# Fitting a minibinder to a Bordetella pertussis helix-turn-helix protein

The site on this helix-turn-helix domain-containing protein from Bordetella pertussis posed a problem of mixed chemistry. Tryptophans, leucines and a phenylalanine shared its helices and loops with arginines and small polar residues, so a partner had to cover greasy surface without stranding polar groups away from water.

Target sequence: MSQADRLRALMRWRGISSQNQLARISGVPQSTIHRILARGDAYAPTRATLERLARALHTTVPWLSDGMLGTSAALCHELGIKHRFTRPYR

Starting 67-residue minibinder: MLERLKREVEKIFSKRPGLSKKEIKETADKLVEKFIRQGIIPPEMEEYAKRLAEIYFLYLKEEYENQ

All structures, and the consequences of every substitution, were computed rather than measured. Each mutant was made from the baseline, the best design up to that point, and only the binder was altered.

## Mutant 1

Proline 42 to alanine was paired with glutamate 63 to proline. Pro42, in the loop before helix 3, had rested on target Ala9, Arg12 and Trp13, while Glu63, in that helix, formed a salt bridge with target Arg84. The mutant was predicted to bind more weakly. It had no reliable pose, perhaps because removing a proline loosened the loop or adding one disturbed the helix.

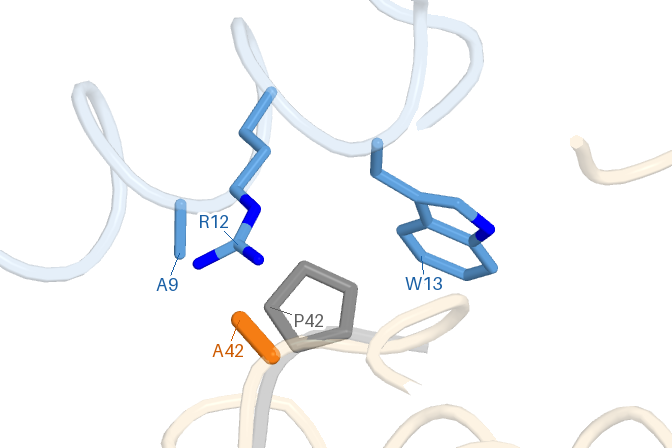
Proline 42 to alanine beside target Ala9, Arg12 and Trp13, with the old side chain gray, the new one orange and target residues blue. Each close-up shows one of several predicted models, with close polar atoms joined by dashes; only those that persist from model to model count as bonds in the text.

## Mutant 2

Isoleucine 41 to valine shortened a loop residue lying against target Trp13. Predicted binding became far weaker, and the binder could not be placed with confidence. Valine is just one carbon smaller, which suggested that a close fit mattered here.

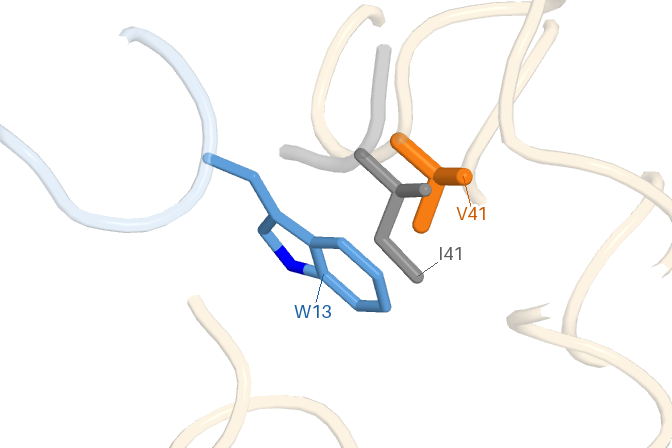
Isoleucine 41 to valine next to target Trp13.

## Mutant 3

Glutamate 44 to tryptophan came with isoleucine 55 to asparagine. Loop residue Glu44 had touched target Met1 and Ala9 and paired with Arg12; Ile55, on helix 3, met target Ser72, Leu75 and Leu79. This design was expected to bind much more weakly. Its placement was uncertain, and either the lost charge pair or a polar amide among leucines could have been responsible.

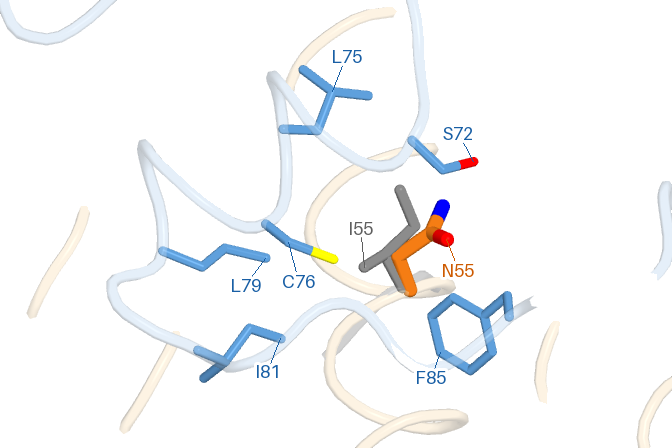
Isoleucine 55 to asparagine near target Ser72, Leu75 and Leu79.

## Mutant 4

Leucine 2 to isoleucine altered a helix 1 contact with target Trp13, and isoleucine 55 to arginine replaced the side chain facing target Ser72, Leu75 and Leu79. Modelled binding weakened sharply. No dependable complex emerged. Burying a charge among leucines is usually costly, although the two effects were not separated.

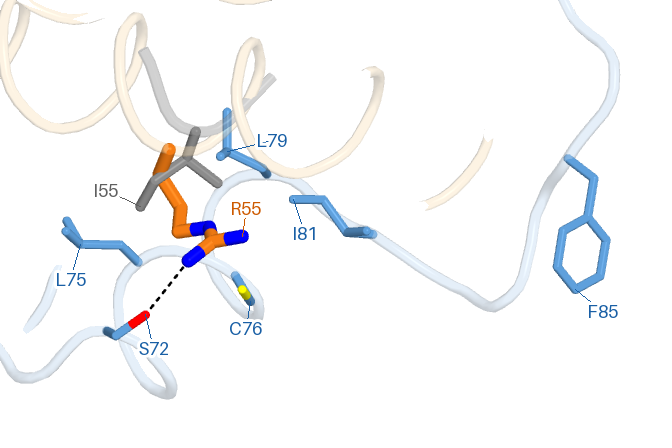
Isoleucine 55 to arginine among target Ser72, Leu75, Leu79 and Phe85.

## Mutant 5

Helix 3 received tyrosine 48 to proline and leucine 52 to tyrosine. Tyr48 had contacted target Trp13, Trp63 and Leu75 and hydrogen-bonded to Thr59, while Leu52 covered target Leu75 and Leu79. The prediction was for far weaker binding, with no settled pose. Proline probably disrupted the helix as well as removing the ring, and Tyr52 may have crowded its neighbours.

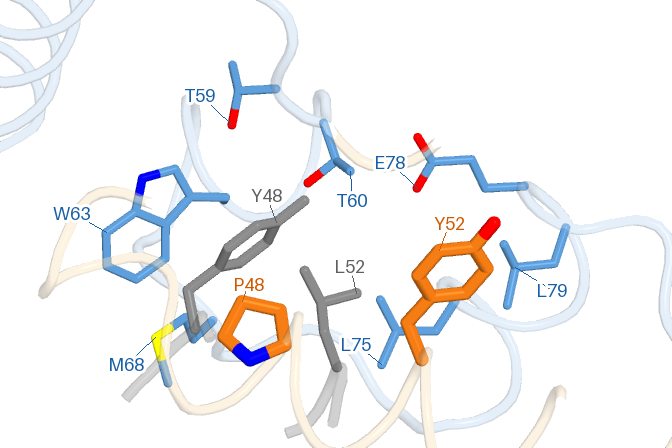
Tyrosine 48 to proline and leucine 52 to tyrosine, with target Thr59, Trp63, Leu75 and Leu79.

## Mutant 6

Lysine 6 to tyrosine accompanied isoleucine 55 to valine. From helix 1, Lys6 had lain against target Leu79 and hydrogen-bonded to its backbone; Ile55 touched the same leucine, plus Ser72 and Leu75. Computed affinity fell steeply. The arrangement was unresolved, but both substitutions could have loosened the hold around target Leu79.

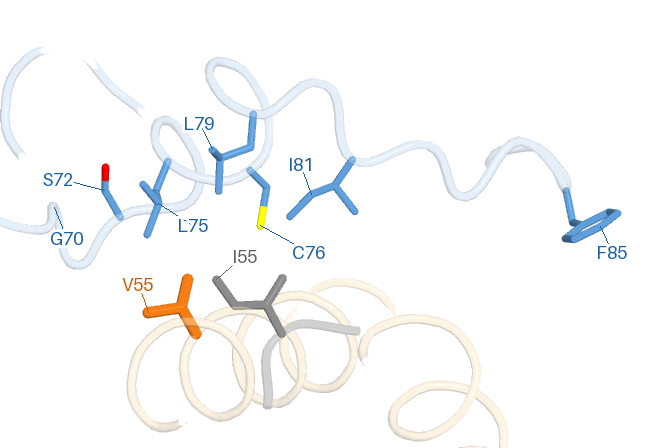
Isoleucine 55 to valine facing target Ser72, Leu75 and Leu79.

## Mutant 7

Glutamate 63 to valine replaced the helix 3 partner of target Arg84. Predicted binding was essentially unchanged, and the starting design remained the baseline. Val63 made no consistent target contact, so the salt bridge had apparently contributed little, as is common for charge pairs exposed to water.

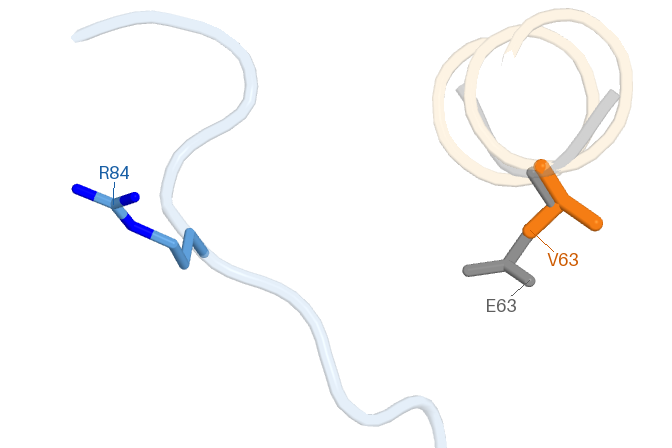
Glutamate 63 to valine with target Arg84.

## Mutant 8

Methionine 1 to glutamine was combined with glutamate 62 to aspartate. The binder's terminal Met1 had leaned on target His58, and Glu62, in helix 3, on target Arg84. The mutant was predicted to bind more tightly and became the baseline. Gln1 only grazed target Trp13, and Aspartate 62 brushed target Arg84 and Phe85, so the contacts did not explain the gain.

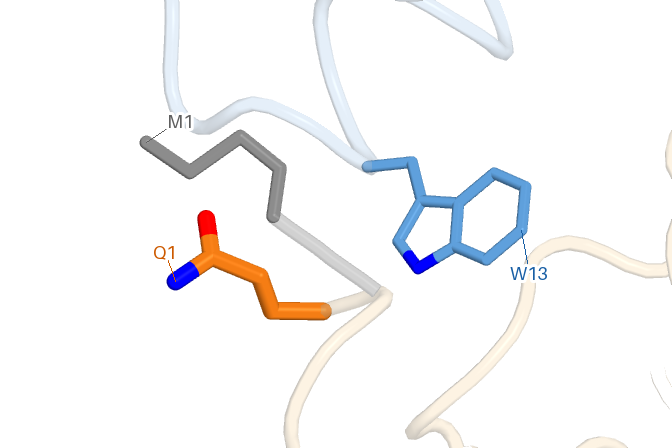
Methionine 1 to glutamine near target Trp13.

## Mutant 9

Lysine 6 to arginine kept the positive charge on the residue bonded to the backbone of target Leu79. Weaker binding was predicted. Arg6 still lay against that leucine but lacked the hydrogen bond, suggesting that its broad guanidinium group could not adopt the geometry of lysine's amine.

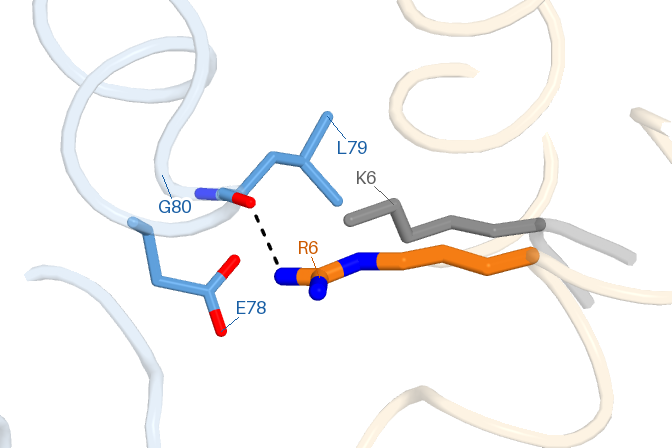
Lysine 6 to arginine beside target Glu78, Leu79 and Gly80.

## Mutant 10

Methionine 45 to valine was tried with isoleucine 55 to methionine. Met45 had reached from the loop to target Ala9, Leu10, Trp13 and Trp63, while Ile55 met target Ser72, Leu75 and Leu79. Together they greatly weakened predicted binding and left no trustworthy pose. Valine may have been too short to span both tryptophans, though the flexible Met55 could also have contributed.

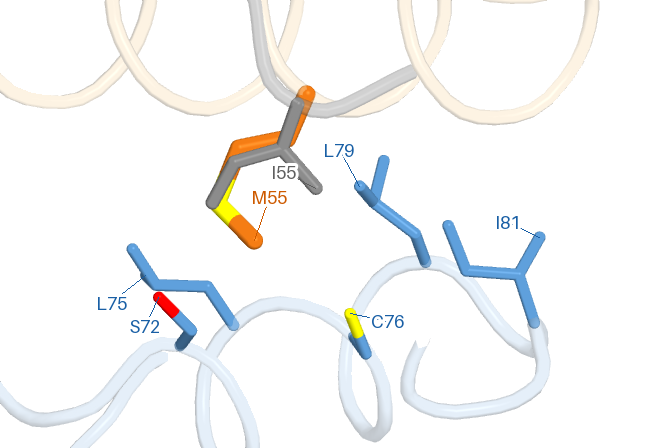
Isoleucine 55 to methionine with target Ser72, Leu75 and Leu79.

## Mutant 11

Arginine 51 to aspartate reversed a charge on helix 3. In the baseline, Arg51 had stretched along target Leu69 and Leu75 and hydrogen-bonded to Ser72. The mutant was computed to bind far more weakly. Its position was indeterminate, but a short acid would be unlikely to reproduce either arginine's hydrocarbon packing or its reach.

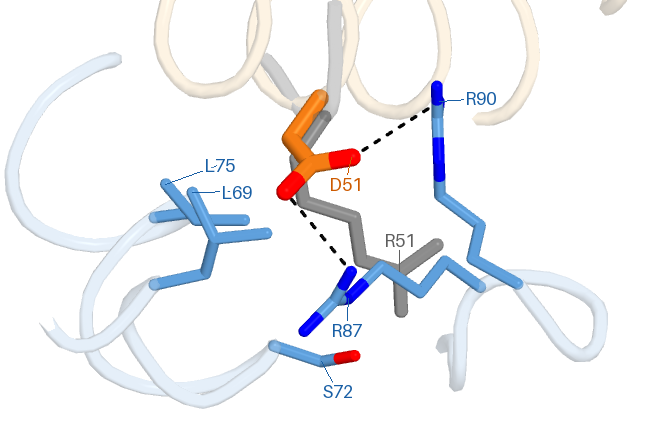
Arginine 51 to aspartate near target Leu69, Ser72 and Leu75.

## Mutant 12

Tyrosine 56 to histidine was joined by aspartate 62 to glutamate, a reversion. On helix 3, Tyr56 had covered target Leu79 and Ile81, and Asp62 skimmed target Arg84 and Phe85. A large loss of affinity was predicted. His56 scarcely reached those two aliphatic residues, Glu62 had no stable contact, and binder Leu2 lost its contact with target Leu79. The smaller, more polar ring plausibly covered this patch poorly, but the reversion may have mattered too.

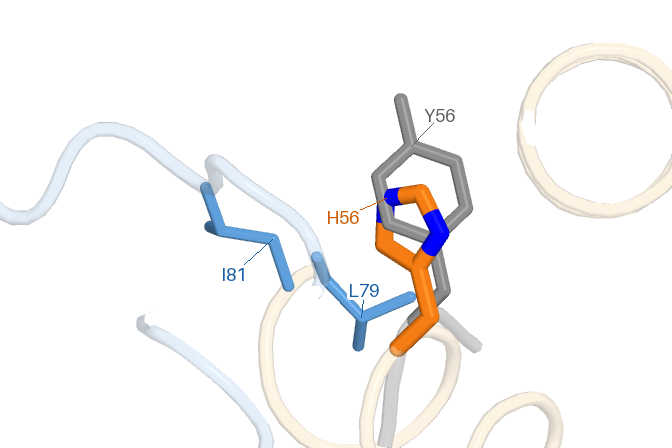
Tyrosine 56 to histidine beside target Leu79 and Ile81.

## Mutant 13

Isoleucine 55 to leucine and tyrosine 59 to phenylalanine lay one turn apart on helix 3. Ile55 had touched target Ser72, Leu75 and Leu79, and Tyr59 target Ile81. Modelled binding tightened, and both substitutions entered the baseline. Leu55 exchanged target Leu79 for Cys76 and Phe85, while Phe59 kept Ile81 and also reached Phe85. Better nonpolar enclosure of that target ring was a likely benefit of the pair.

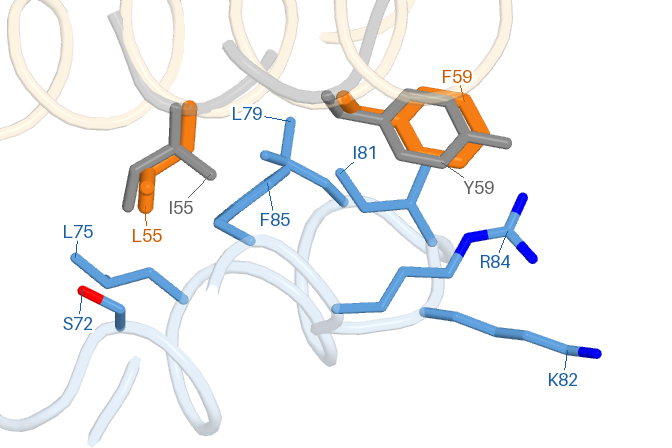
Isoleucine 55 to leucine and tyrosine 59 to phenylalanine, with target Ser72, Leu75, Ile81 and Phe85.

## Mutant 14

Leucine 2 to isoleucine was coupled with leucine 55 to valine. Leu2 had lightly touched target Trp13, Arg14, Glu78 and Leu79; Leu55 sat against target Ser72, Leu75, Cys76 and Phe85. Binding was predicted to be much weaker. Ile2 kept the same faint contacts, but Val55 met only target Leu75 and Leu79, pointing to its shorter reach as a possible cause. Elsewhere, binder Gln1 settled on target Trp13, and binder Glu47 left target Trp63.

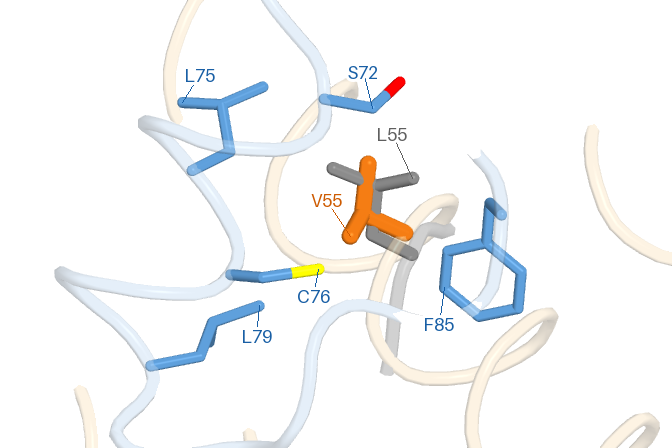
Leucine 55 to valine among target Ser72, Leu75, Cys76, Leu79 and Phe85.

## Mutant 15

Tyrosine 48 to lysine exchanged a ring that now contacted target Trp13, Trp63, Leu69 and Leu75 and hydrogen-bonded to Thr59. Expected affinity dropped markedly, and no convincing complex was found. A flexible, charged chain presumably could not stand in for an aromatic group in such nonpolar surroundings.

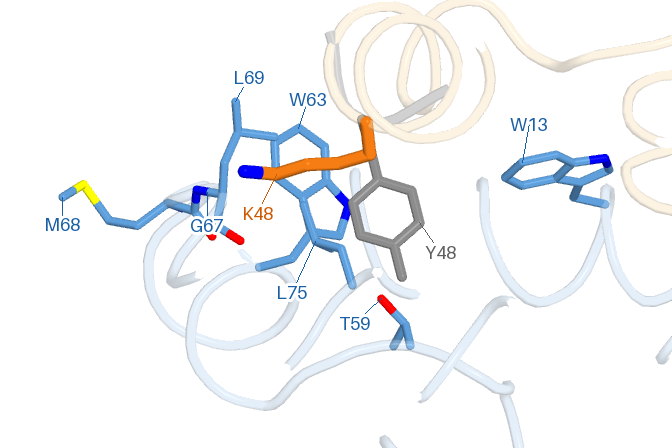
Tyrosine 48 to lysine near target Trp13, Thr59, Trp63 and Leu75.

## Mutant 16

Glutamate 47 to aspartate and tyrosine 48 to aspartate changed neighbours on helix 3. Both had touched target Trp63 and Leu69, with Tyr48 also meeting target Trp13, Thr59 and Leu75. The pair was predicted to bind far more weakly. The pose was doubtful; two short acids probably left hydrophobic surface uncovered, consistent with the previous loss of this ring.

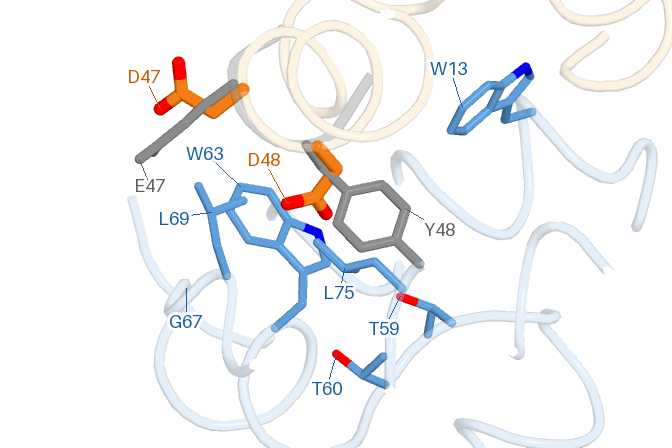
Glutamate 47 to aspartate and tyrosine 48 to aspartate, with target Thr59, Trp63 and Leu69.

## Mutant 17

Leucine 2 to tyrosine enlarged a residue that had only glancing contact with target Trp13, Arg14, Glu78 and Leu79. Tighter binding was predicted, making this the baseline. Tyr2 nestled against target Trp13, Arg14 and His58, with hydrogen bonds to Arg14 and the His58 backbone. Its ring and hydroxyl apparently outweighed two lost contacts, binder Tyr48 with target Trp13 and binder Tyr56 with target Leu79.

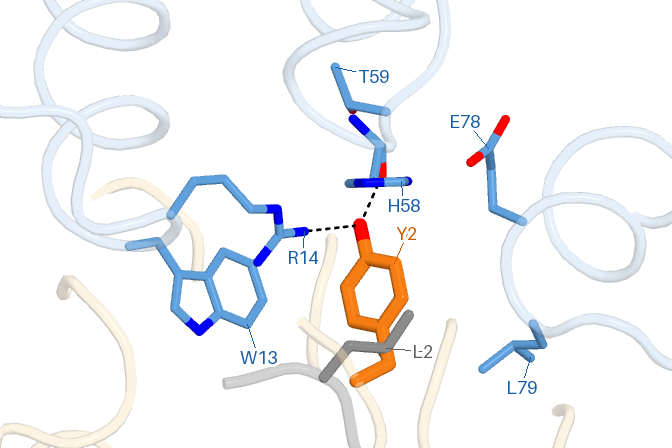
Leucine 2 to tyrosine beside target Trp13, Arg14 and His58.

## Mutant 18

Proline 42 to methionine altered the loop where it rested on target Ala9 and Trp13. The mutant was modelled as binding much more weakly, without a well-defined placement. Because methionine is also nonpolar, the likelier loss was proline's compact shape or its restraint of the backbone.

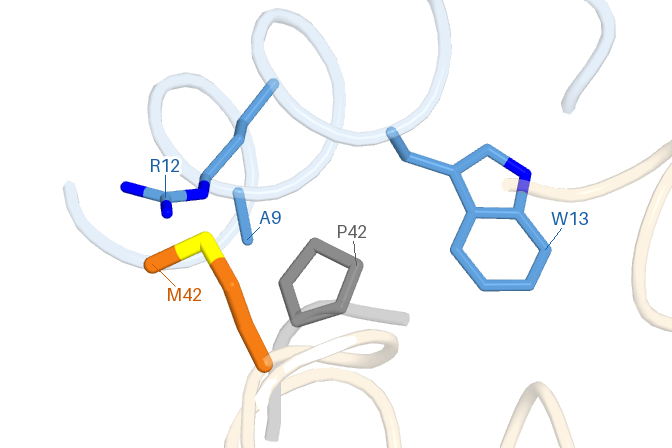
Proline 42 to methionine with target Ala9, Arg12 and Trp13.

## Mutant 19

Proline 42 to isoleucine came with glutamate 44 to lysine. Pro42 had contacted target Ala9 and Trp13, while Glu44 touched target Met1 and Ala9 and formed a salt bridge with Arg12. Predicted binding was far weaker, and the pose was unreliable. The loop may have changed shape, and Lys44 may have repelled target Arg12.

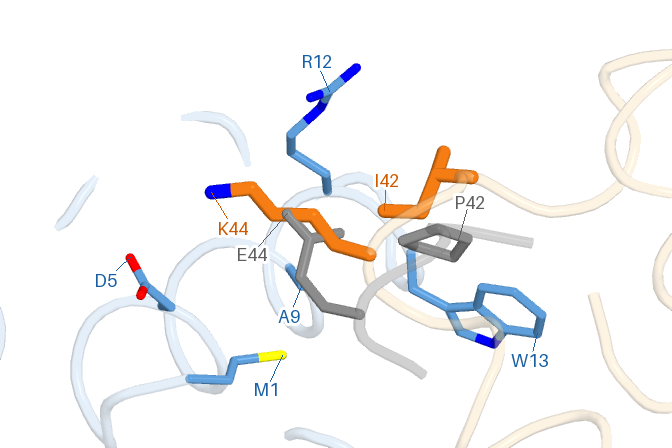
Proline 42 to isoleucine and glutamate 44 to lysine, near target Met1, Ala9, Arg12 and Trp13.

## What the target asked of a binder

Mutant 17 was the best design overall, predicted to bind far more tightly than the start. It carried methionine 1 to glutamine, leucine 2 to tyrosine, isoleucine 55 to leucine, tyrosine 59 to phenylalanine and glutamate 62 to aspartate.

Final sequence: QYERLKREVEKIFSKRPGLSKKEIKETADKLVEKFIRQGIIPPEMEEYAKRLAELYFLFLKDEYENQ

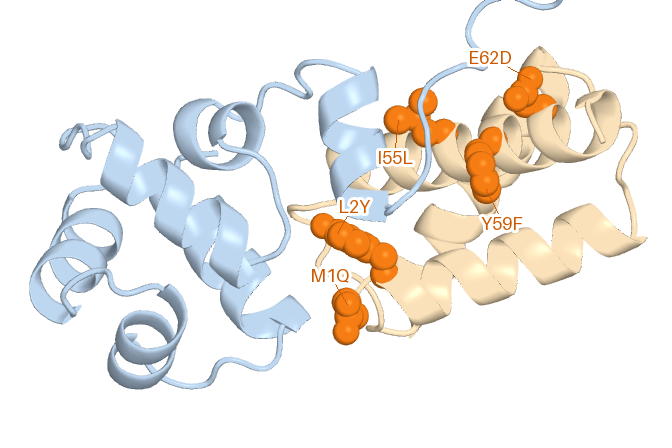
The final complex, with the target pale blue, the binder pale orange and side chains that differ from the start as orange spheres.

The predictions favored a largely nonpolar face on binder helix 3. Tyr48 supplied a ring for target Trp63 and a hydrogen bond to Thr59, and the long Arg51 reached target Leu69, Ser72 and Leu75. Binder Leu52, Leu55, Tyr56, Leu58 and Phe59 covered the target patch formed by Leu75, Leu79, Ile81 and Phe85, although Leu58 was never varied and the others changed only in pairs.

In the binder's loop, the predictions favored keeping Ile41, Pro42 and Met45 around target Trp13, with acidic Glu44 facing Arg12; only the first two were tested alone. On helix 1, they preferred side chains that combined packing with hydrogen bonds to the target backbone, namely Tyr2 and Lys6. The salt bridge from binder position 63 appeared dispensable.

The modelled results argued against replacing the binder's loop proline, trimming Ile41, or putting a charge at position 48 or a short acid at 51. Less certainly, they also argued against short, polar or charged side chains at position 55.